Interviewer: An exposed tyrosine sits among the strands of our target, a DNA-binding protein from Pseudomonadota. The binder is a nanobody.

The target sequence is: MKKTLIRAASVVAASVGWTGANAHHALSANYIEEVGEVEGVVVEVFWANPHVHYYVEVTGADGSTRIWDLESSNLNGMASAGWSRDTIQVGDRIRVSGRMGREGRPRLALDRESLEIIE

The starting nanobody is: QVQLVESGGGLVQAGGSLRLSCAASGSISRILLMGWYRQAPGKERELVAAITITGRTNYADSVKGRFTISRDNAKNTVYLQMNSLKPEDTAVYYCNFQAVDLGDPNGPIYDYWGKGTPVTVSS

In silico complex, binder last:
């Protein structure tokens, strides 16, 4: 069994019994409402439609590592926010927040305004 | 189907060296992280070393300076050079790849594990 370390706030409150999807929960196919934070080193930038992805190595206190998938918008949305392929580069240490992935998966719907480049 | 195959394990005297290798077969690409874990009898599996696609490495404190991880991206292969081996390095060593499906970056990150290769270090 592999270990996953998350530097985000704990889990929670999975609400069972959703009777249907609505617009506010369209993103809930892969993400929940809980916001978490991750910090780690960027190991890949996938700059393409339909979604830009940043893959970040997160190392836990016990030395174990896990790759996180930070999903953002399509290329037009990135450009409209002033982001380019070089905004975050492989090797950067970053801290970001966003909606956490379902079922403890190491994914995050990236909040671009949360970005902090540390090193 | 993706299979990871370890090789290079065996019996060695303390102070000796072994070189482990692990190669992926099947339809796998975009391997973001390659690593080696080990599990001694009665203990939990622990990380030994990991290396990212860009070559950044992370080592357990107990092996720093003695073990070196490297990867060959063209062959989808990871290596562990184990020098100055000690009896406490005795364990089954497993390789692990974390990869995204080549054609589906919106899909999950997959973990692939090898079957393990035993390493015994005798006094």
């Amino acid at each position: 069994m592999k270990k996953t370390l998350i530097r985000a706030a704990s889990v929670v409150a999975a609400s069972v019994g959703w009777t249907g999807a609505n617009a506010h929960h369209a993103l809930s196919a892969n993400y929940i409402e809980e916001v978490g934070e991750v910090e780690g080193v960027v190991v890949e930038v996938f700059w393409a439609n339909p979604h830009v992805h940043y893959y970040v190595e997160v190392t836990g206190a016990d030395g174990s590592t896990r790759i996180w998938d930070l999903e953002s918008s399509n290329l037009n949305g990135m450009a409209s926010a002033g982001w380019s392929r070089d905004t975050i580069q492989v090797g950067d240490r970053i801290r970001v927040s966003g909606r956490m992935g379902r079922e403890g998966r190491p994914r995050l719907a990236l909040d671009r305004e949360s970005l902090e480049i540390i090193e | 189907q993706v299979q990871l195959v370890e090789s290079g394990g065996g019996l060695v005297q303390a102070g000796g060296s072994l070189r482990l290798s692990c190669a992926a077969s099947g339809s796998i690409s975009r391997i973001l992280l390659m690593g080696w874990y080990r599990q001694a009898p009665g203990k939990e599996r622990e990380l030994v070393a990991a290396i990212t696609i860009t070559g950044r490495t992370n080592y357990a404190d107990s092996v720093k300076g003695r073990f070196t991880i490297s990867r060959d991206n063209a062959k989808n292969t990871v290596y562990l050079q184990m020098n100055s081996l000690k009896p406490e390095d005795t364990a089954v060593y497993y390789c692990n790849f974390q990869a995204v499906d080549l054609g589906d970056p919106n899909g999950p990150i997959y973990d692939y594990w090898g079957k393990g290769t035993p390493v015994t270090v005798s006094s």

How do they meet?

Designer: That tyrosine, Tyr55, lies on a sheet where hydrophobic Val43, Phe46 and Ile67 mingle with charged Glu44, Glu57 and Arg66. The nanobody covers it with its three CDR loops and some framework. All structures and binding outcomes here are computed predictions, not measurements. Numbering runs sequentially along each chain, without an antibody scheme.

Interviewer: How do you rate Pro105 to Glu in the nanobody?

Designer: Very harmful, the prediction says. This CDR3 proline rests against the target's Phe46, while its backbone hydrogen-bonds to Tyr55. The variant cannot be placed reliably, but a flexible, charged residue probably suits that aromatic surface less than a rigid ring does.

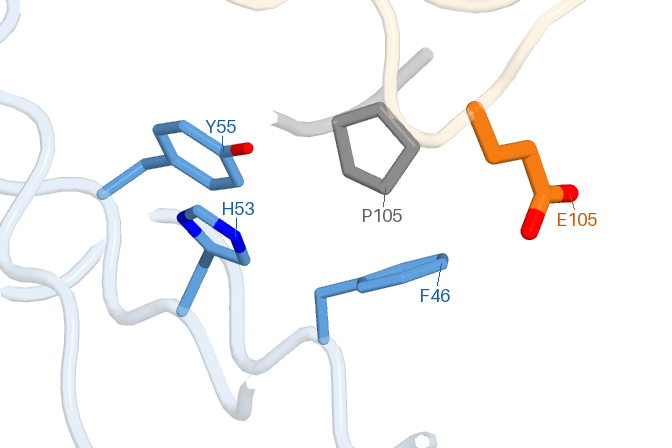
Pro105 to Glu is overlaid on the earlier pose, with the old side chain gray, the new one orange, and target Phe46, His53 and Tyr55 blue. The close-ups each come from a single predicted structure, whose polar contacts are dashed; some don't hold up in repeat predictions, and the text doesn't count them.

Interviewer: Does Leu32 to Ser, with Ile109 to Val, make the binder less effective?

Designer: Yes, far less, as modelled. In CDR1, Leu32 nestles against the target's Glu44, Tyr55 and Ile67, and Ile109 reaches that same Ile67 from CDR3. No dependable pose emerges. Shortening both may leave gaps, though neither substitution can be blamed alone.

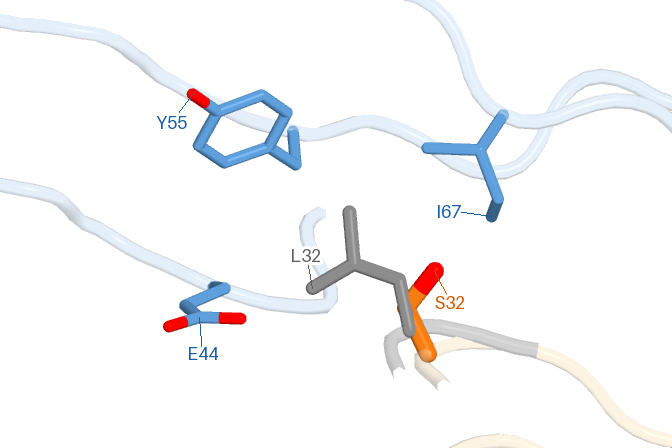
Leu32 to Ser is shown with target Glu44, Tyr55 and Ile67.

Interviewer: Does Leu32 to Glu improve recognition?

Designer: No, predicted recognition worsens sharply. The new contacts are uncertain, but a carboxylate in leucine's place would presumably lose water against the target's Ile67 and be repelled by its Glu44.

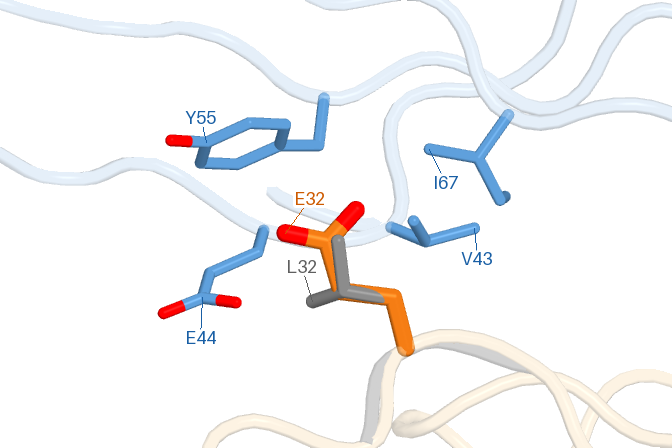
Leu32 to Glu is overlaid on the earlier pose beside target Val43, Glu44, Tyr55 and Ile67.

Interviewer: Good or bad for binding: Arg30 to Trp with Leu32 to Phe?

Designer: Bad, by the prediction, and the pose is unresolved. Tryptophan cannot reproduce the salt bridge from CDR1's Arg30 to the target's Glu44, and phenylalanine may fit leucine's niche poorly. Either could be responsible.

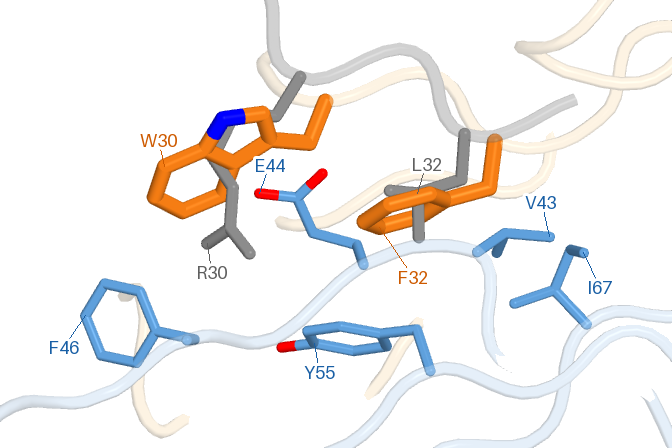
Arg30 to Trp and Leu32 to Phe appear with target Glu44, Phe46, Tyr55 and Ile67.

Interviewer: If I dropped Leu32 to Gln with Arg56 to Leu, would I miss a better binder?

Designer: No, predicted binding declines. Glutamine puts a polar amide in leucine's largely hydrophobic spot, while CDR2 gives up an arginine lying against the target's Val41. With no trustworthy pose, both remain possible causes.

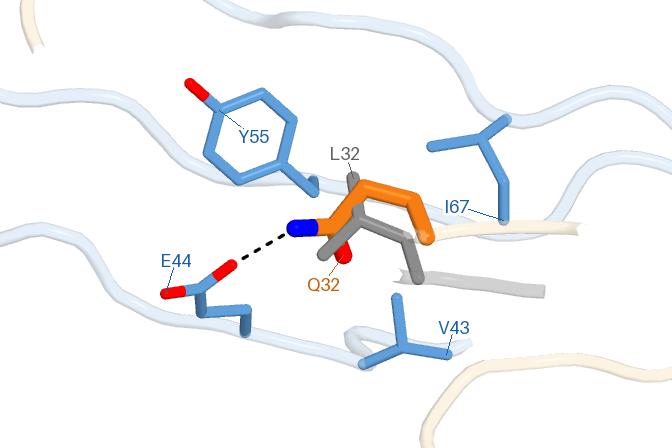
Leu32 to Gln is shown with target Val43, Glu44, Tyr55 and Ile67.

Interviewer: How does Val100 to Ile rank against the baseline, our best design so far?

Designer: Far above it in predicted binding, so it becomes the baseline. Both side chains contact the target's Tyr55 from CDR3, and isoleucine's extra carbon plausibly fills the space better. Elsewhere, framework Tyr37 and Leu47 gain contact with target Ser64 and Gly63, respectively, and binder Asn58 moves its hydrogen bond from the Gly63 backbone to target Thr59.

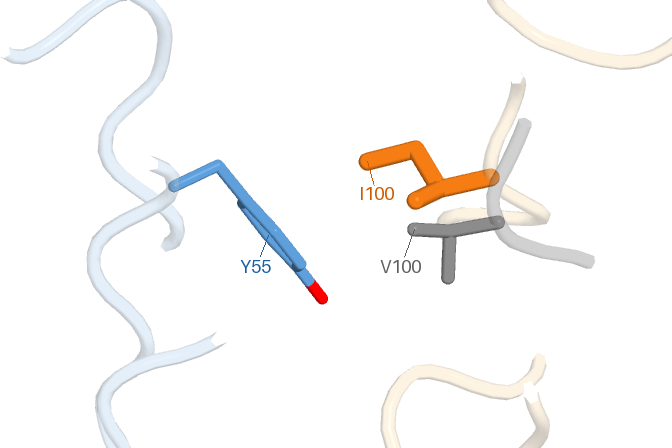
Val100 to Ile is shown with target Tyr55.

Interviewer: How do you rate Met34 to Lys with Thr54 to Ile?

Designer: Beneficial, the prediction says, and both carry forward. In CDR2, Thr54 touches the target's Val43, whereas isoleucine spans Val43 and Val90, a natural match for a branched hydrocarbon. Position 34 in CDR1 makes no lasting target contact either way. That suggests isoleucine helps, but no variant separates the two.

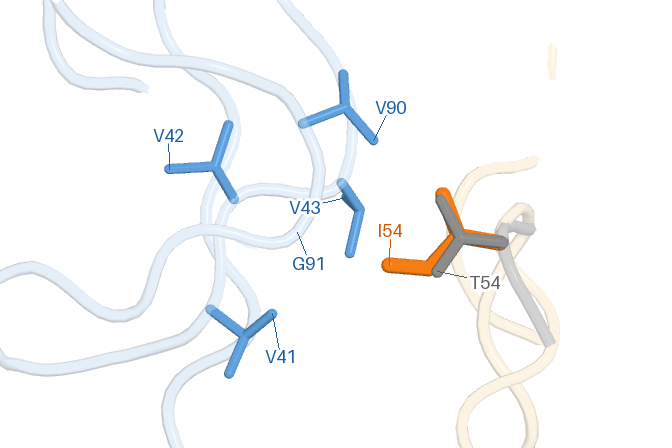
Thr54 to Ile is shown with target Val41, Val43 and Val90.

Interviewer: Does Leu102 to Lys make the binder less effective?

Designer: No, about equally effective as modelled, so the baseline stays. This CDR3 leucine only grazes the target's Glu44, and lysine only grazes its Phe46, so there seems little to gain or lose.

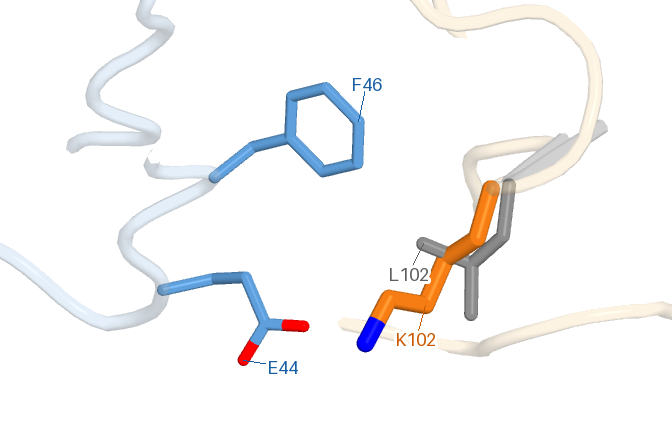
Leu102 to Lys is shown with target Glu44 and Phe46.

Interviewer: Does Leu32 to Tyr with Arg56 to Gln improve recognition?

Designer: No, predicted recognition is much worse. Tyrosine meets the target's Val43 and Ile67 but loses Glu44 and Tyr55. In this baseline, Arg56 touches target Val41 and forms a salt bridge with Glu57; glutamine keeps neither. The nanobody also shifts, and its Leu33 leaves target Thr65 and Ile67. Both bulk and lost charge may contribute.

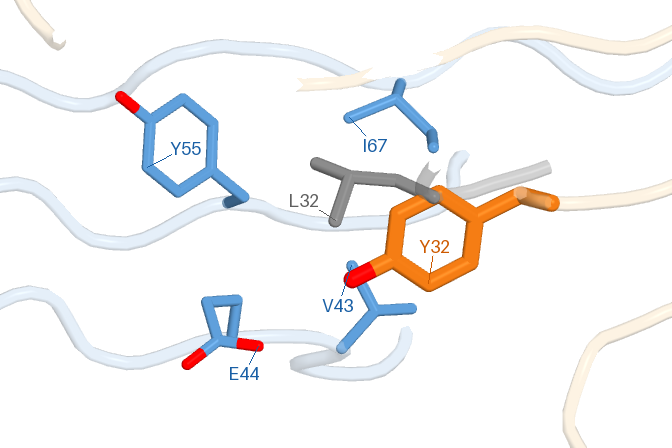
Leu32 to Tyr is shown with target Val43, Glu44, Tyr55 and Ile67.

Interviewer: Good or bad for binding: Asp111 to Glu?

Designer: Neither, by the prediction, so aspartate stays. Both acids form a salt bridge from CDR3 to the target's Arg66, whose flexible side chain can probably accommodate either length.

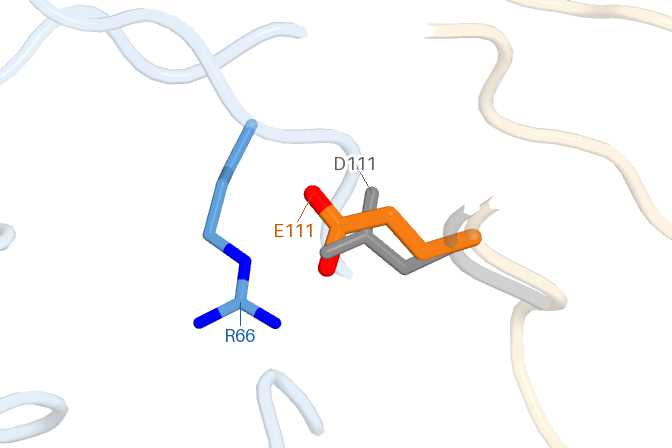
Asp111 to Glu is shown with target Arg66.

Interviewer: Would dropping Leu32 to Lys mean missing a better binder?

Designer: No, computed binding falls steeply. Lysine still touches the target's Tyr55 and Ile67 and even forms a salt bridge with Glu44. But the binder's Arg30 loses its own bridge to that glutamate, and Ile109 loses target Trp68. The variant seems merely to trade bridges while paying to put a charge in hydrophobic surroundings.

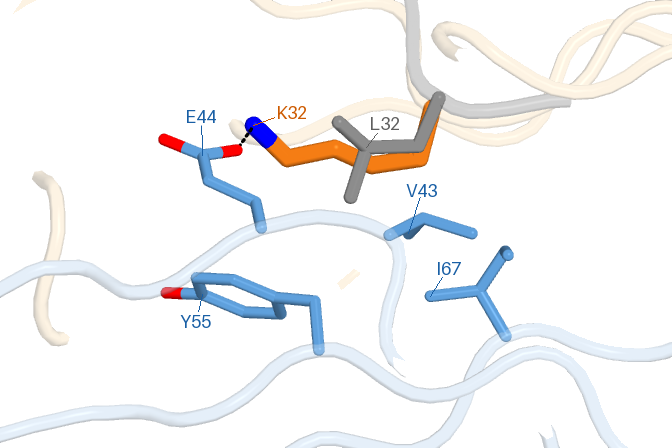
Leu32 to Lys is shown with target Val43, Glu44, Tyr55 and Ile67.

Interviewer: Where does Ile54 to Leu with Ile100 to Asp rank?

Designer: Far below the baseline in predicted binding, with no reliable placement. Aspartate puts a charge where isoleucine meets the target's Tyr55, and leucine changes the shape offered to its Val43 and Val90. Either may be costly.

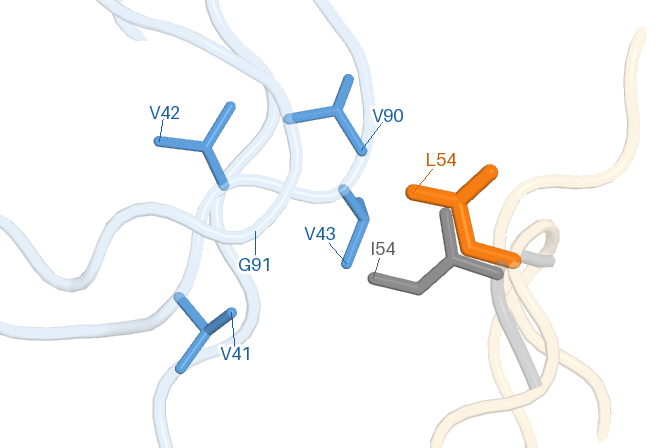
Ile54 to Leu is shown with target Val41, Val43 and Val90.

Interviewer: How do you rate Asn58 to His?

Designer: Very harmful, as modelled. This CDR2 asparagine now hydrogen-bonds to the target's Thr65, whereas histidine merely brushes Thr59 and Thr65. The nanobody moves, its Tyr37 losing target Ser64 and Thr65 and its Leu32 losing Glu44. The ring is perhaps too bulky for this spot.

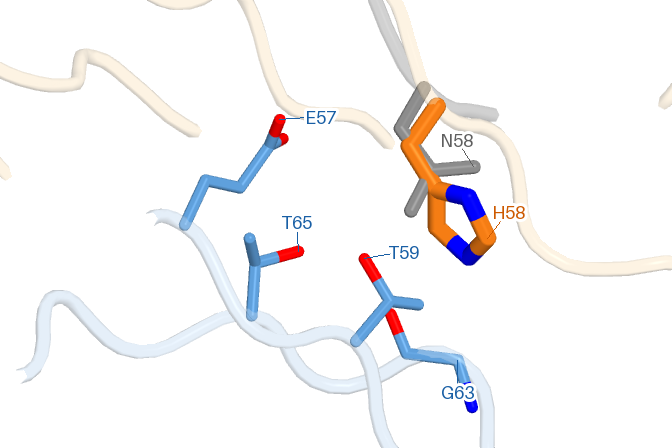
Asn58 to His is shown with target Glu57, Thr59, Gly63 and Thr65.

Interviewer: Does Thr52 to Glu with Ile54 to Leu make the binder less effective?

Designer: Yes, far less, the prediction says. CDR2's Thr52 lies against the target's Val43 and Glu57. Glutamate gains a hydrogen bond to target Thr59 but brings negative charge beside Glu57, whose bridge to binder Arg56 disappears. Leucine leaves target Val43 and Val90, only skimming Val41 and Gly91. Repulsion and poorer packing may both count.

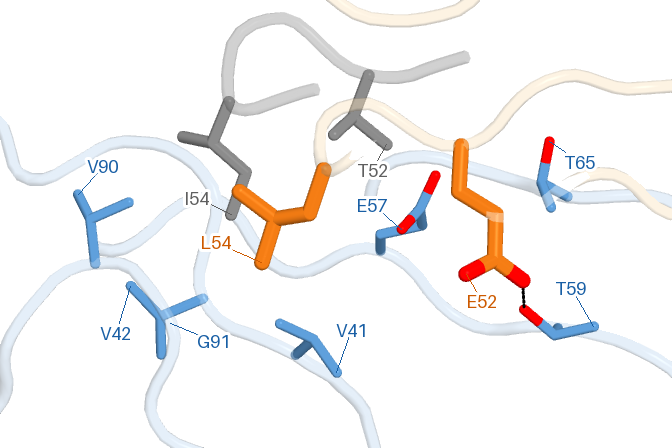
Thr52 to Glu and Ile54 to Leu appear with target Val41, Glu57, Thr59, Thr65 and Val90.

Interviewer: Does Leu102 to Ile improve recognition?

Designer: No, predicted recognition is essentially unaffected, and leucine stays. A glancing contact with the target's Glu44 gives way to an equally faint one with Phe46.

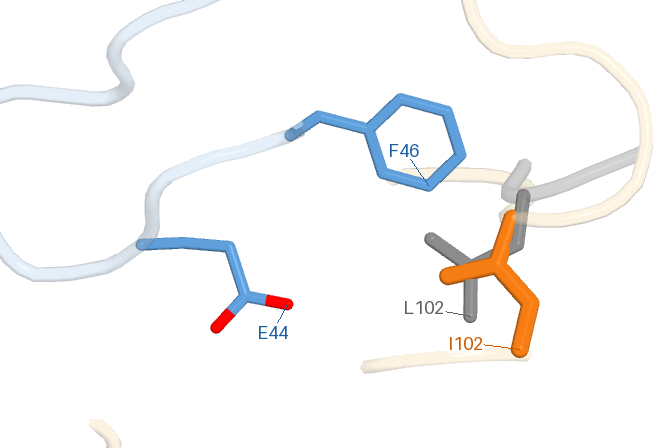
Leu102 to Ile is shown with target Glu44 and Phe46.

Interviewer: Good or bad for binding: Arg56 to Asn with Gln98 to Val?

Designer: Very bad, as computed. Asparagine scarcely reaches the target's Val41 and Glu57, and the salt bridge is gone. In CDR3, Gln98 hydrogen-bonds to target Arg66 and the backbone of Thr65 and Ile67; valine simply rests on Ile67. Losing those polar contacts probably outweighs new hydrogen bonds elsewhere, though each substitution's share is unknown.

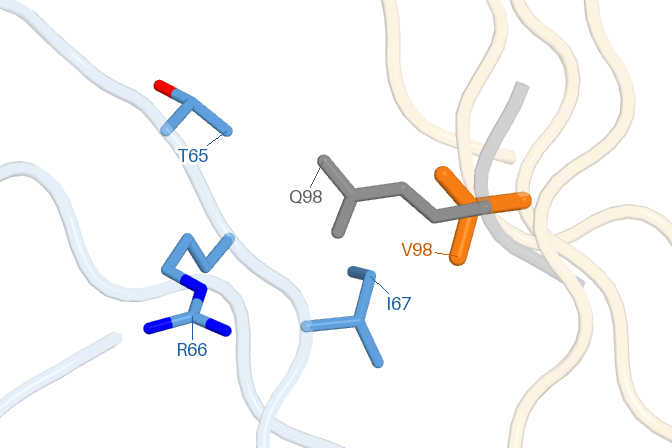
Gln98 to Val is shown with target Thr65, Arg66 and Ile67.

Interviewer: Would I miss a better binder by leaving out Leu102 to Tyr?

Designer: No, it is expected to bind about the same, so the baseline holds. Where leucine hardly engages, tyrosine hydrogen-bonds to the target's Glu44 and lies against both it and Phe46. The contacts do not explain why that brings no gain.

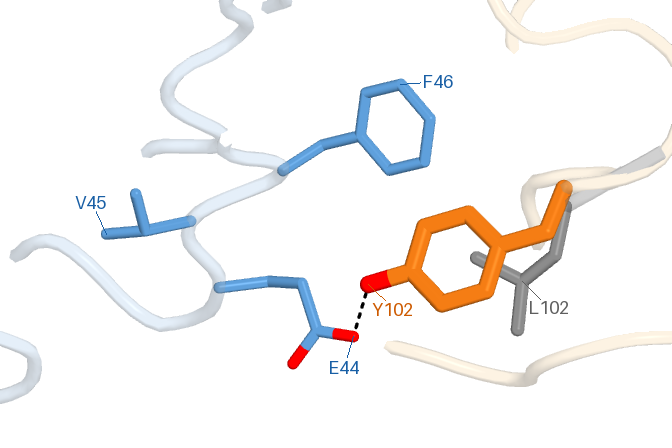
Leu102 to Tyr is shown with target Glu44, Val45 and Phe46.

Interviewer: Which design is best overall?

Designer: The one carrying Met34 to Lys, Thr54 to Ile and Val100 to Ile. It is predicted to bind far better than the start, with a confidently modelled interface.

Its sequence is: QVQLVESGGGLVQAGGSLRLSCAASGSISRILLKGWYRQAPGKERELVAAITIIGRTNYADSVKGRFTISRDNAKNTVYLQMNSLKPEDTAVYYCNFQAIDLGDPNGPIYDYWGKGTPVTVSS

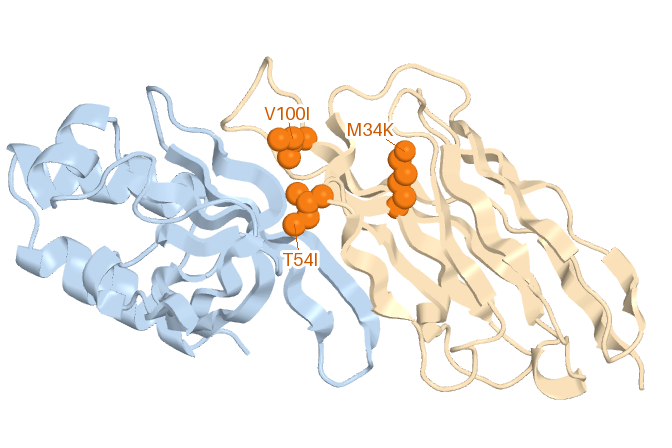
The final complex shows the target in pale blue and the binder in pale orange, with its substituted Lys34, Ile54 and Ile100 as orange spheres.

Interviewer: What does this target want from a binder?

Designer: The predictions favor closely fitted aliphatic side chains: Ile100 on the target's Tyr55, Leu32 between its Tyr55 and Ile67, and Pro105 on its Phe46. Ile54 over target Val43 and Val90 probably belongs too, though its gain comes paired with Lys34.

Around these, the favored design has Arg30, Arg56 and an acid at 111 pairing with target Glu44, Glu57 and Arg66, respectively. The amides of binder Asn58 and Gln98 hydrogen-bond to the strand carrying target Thr65. The evidence for positions 30, 52, 56 and 98 comes only from combined substitutions.

The predictions argue against charge at 32, glutamate at 105 and histidine at 58, and less directly against polar or aromatic replacements at 32 and acids at 52 or 100. Position 102 tolerates varied side chains without rewarding those tried, so an added contact need not mean better predicted binding.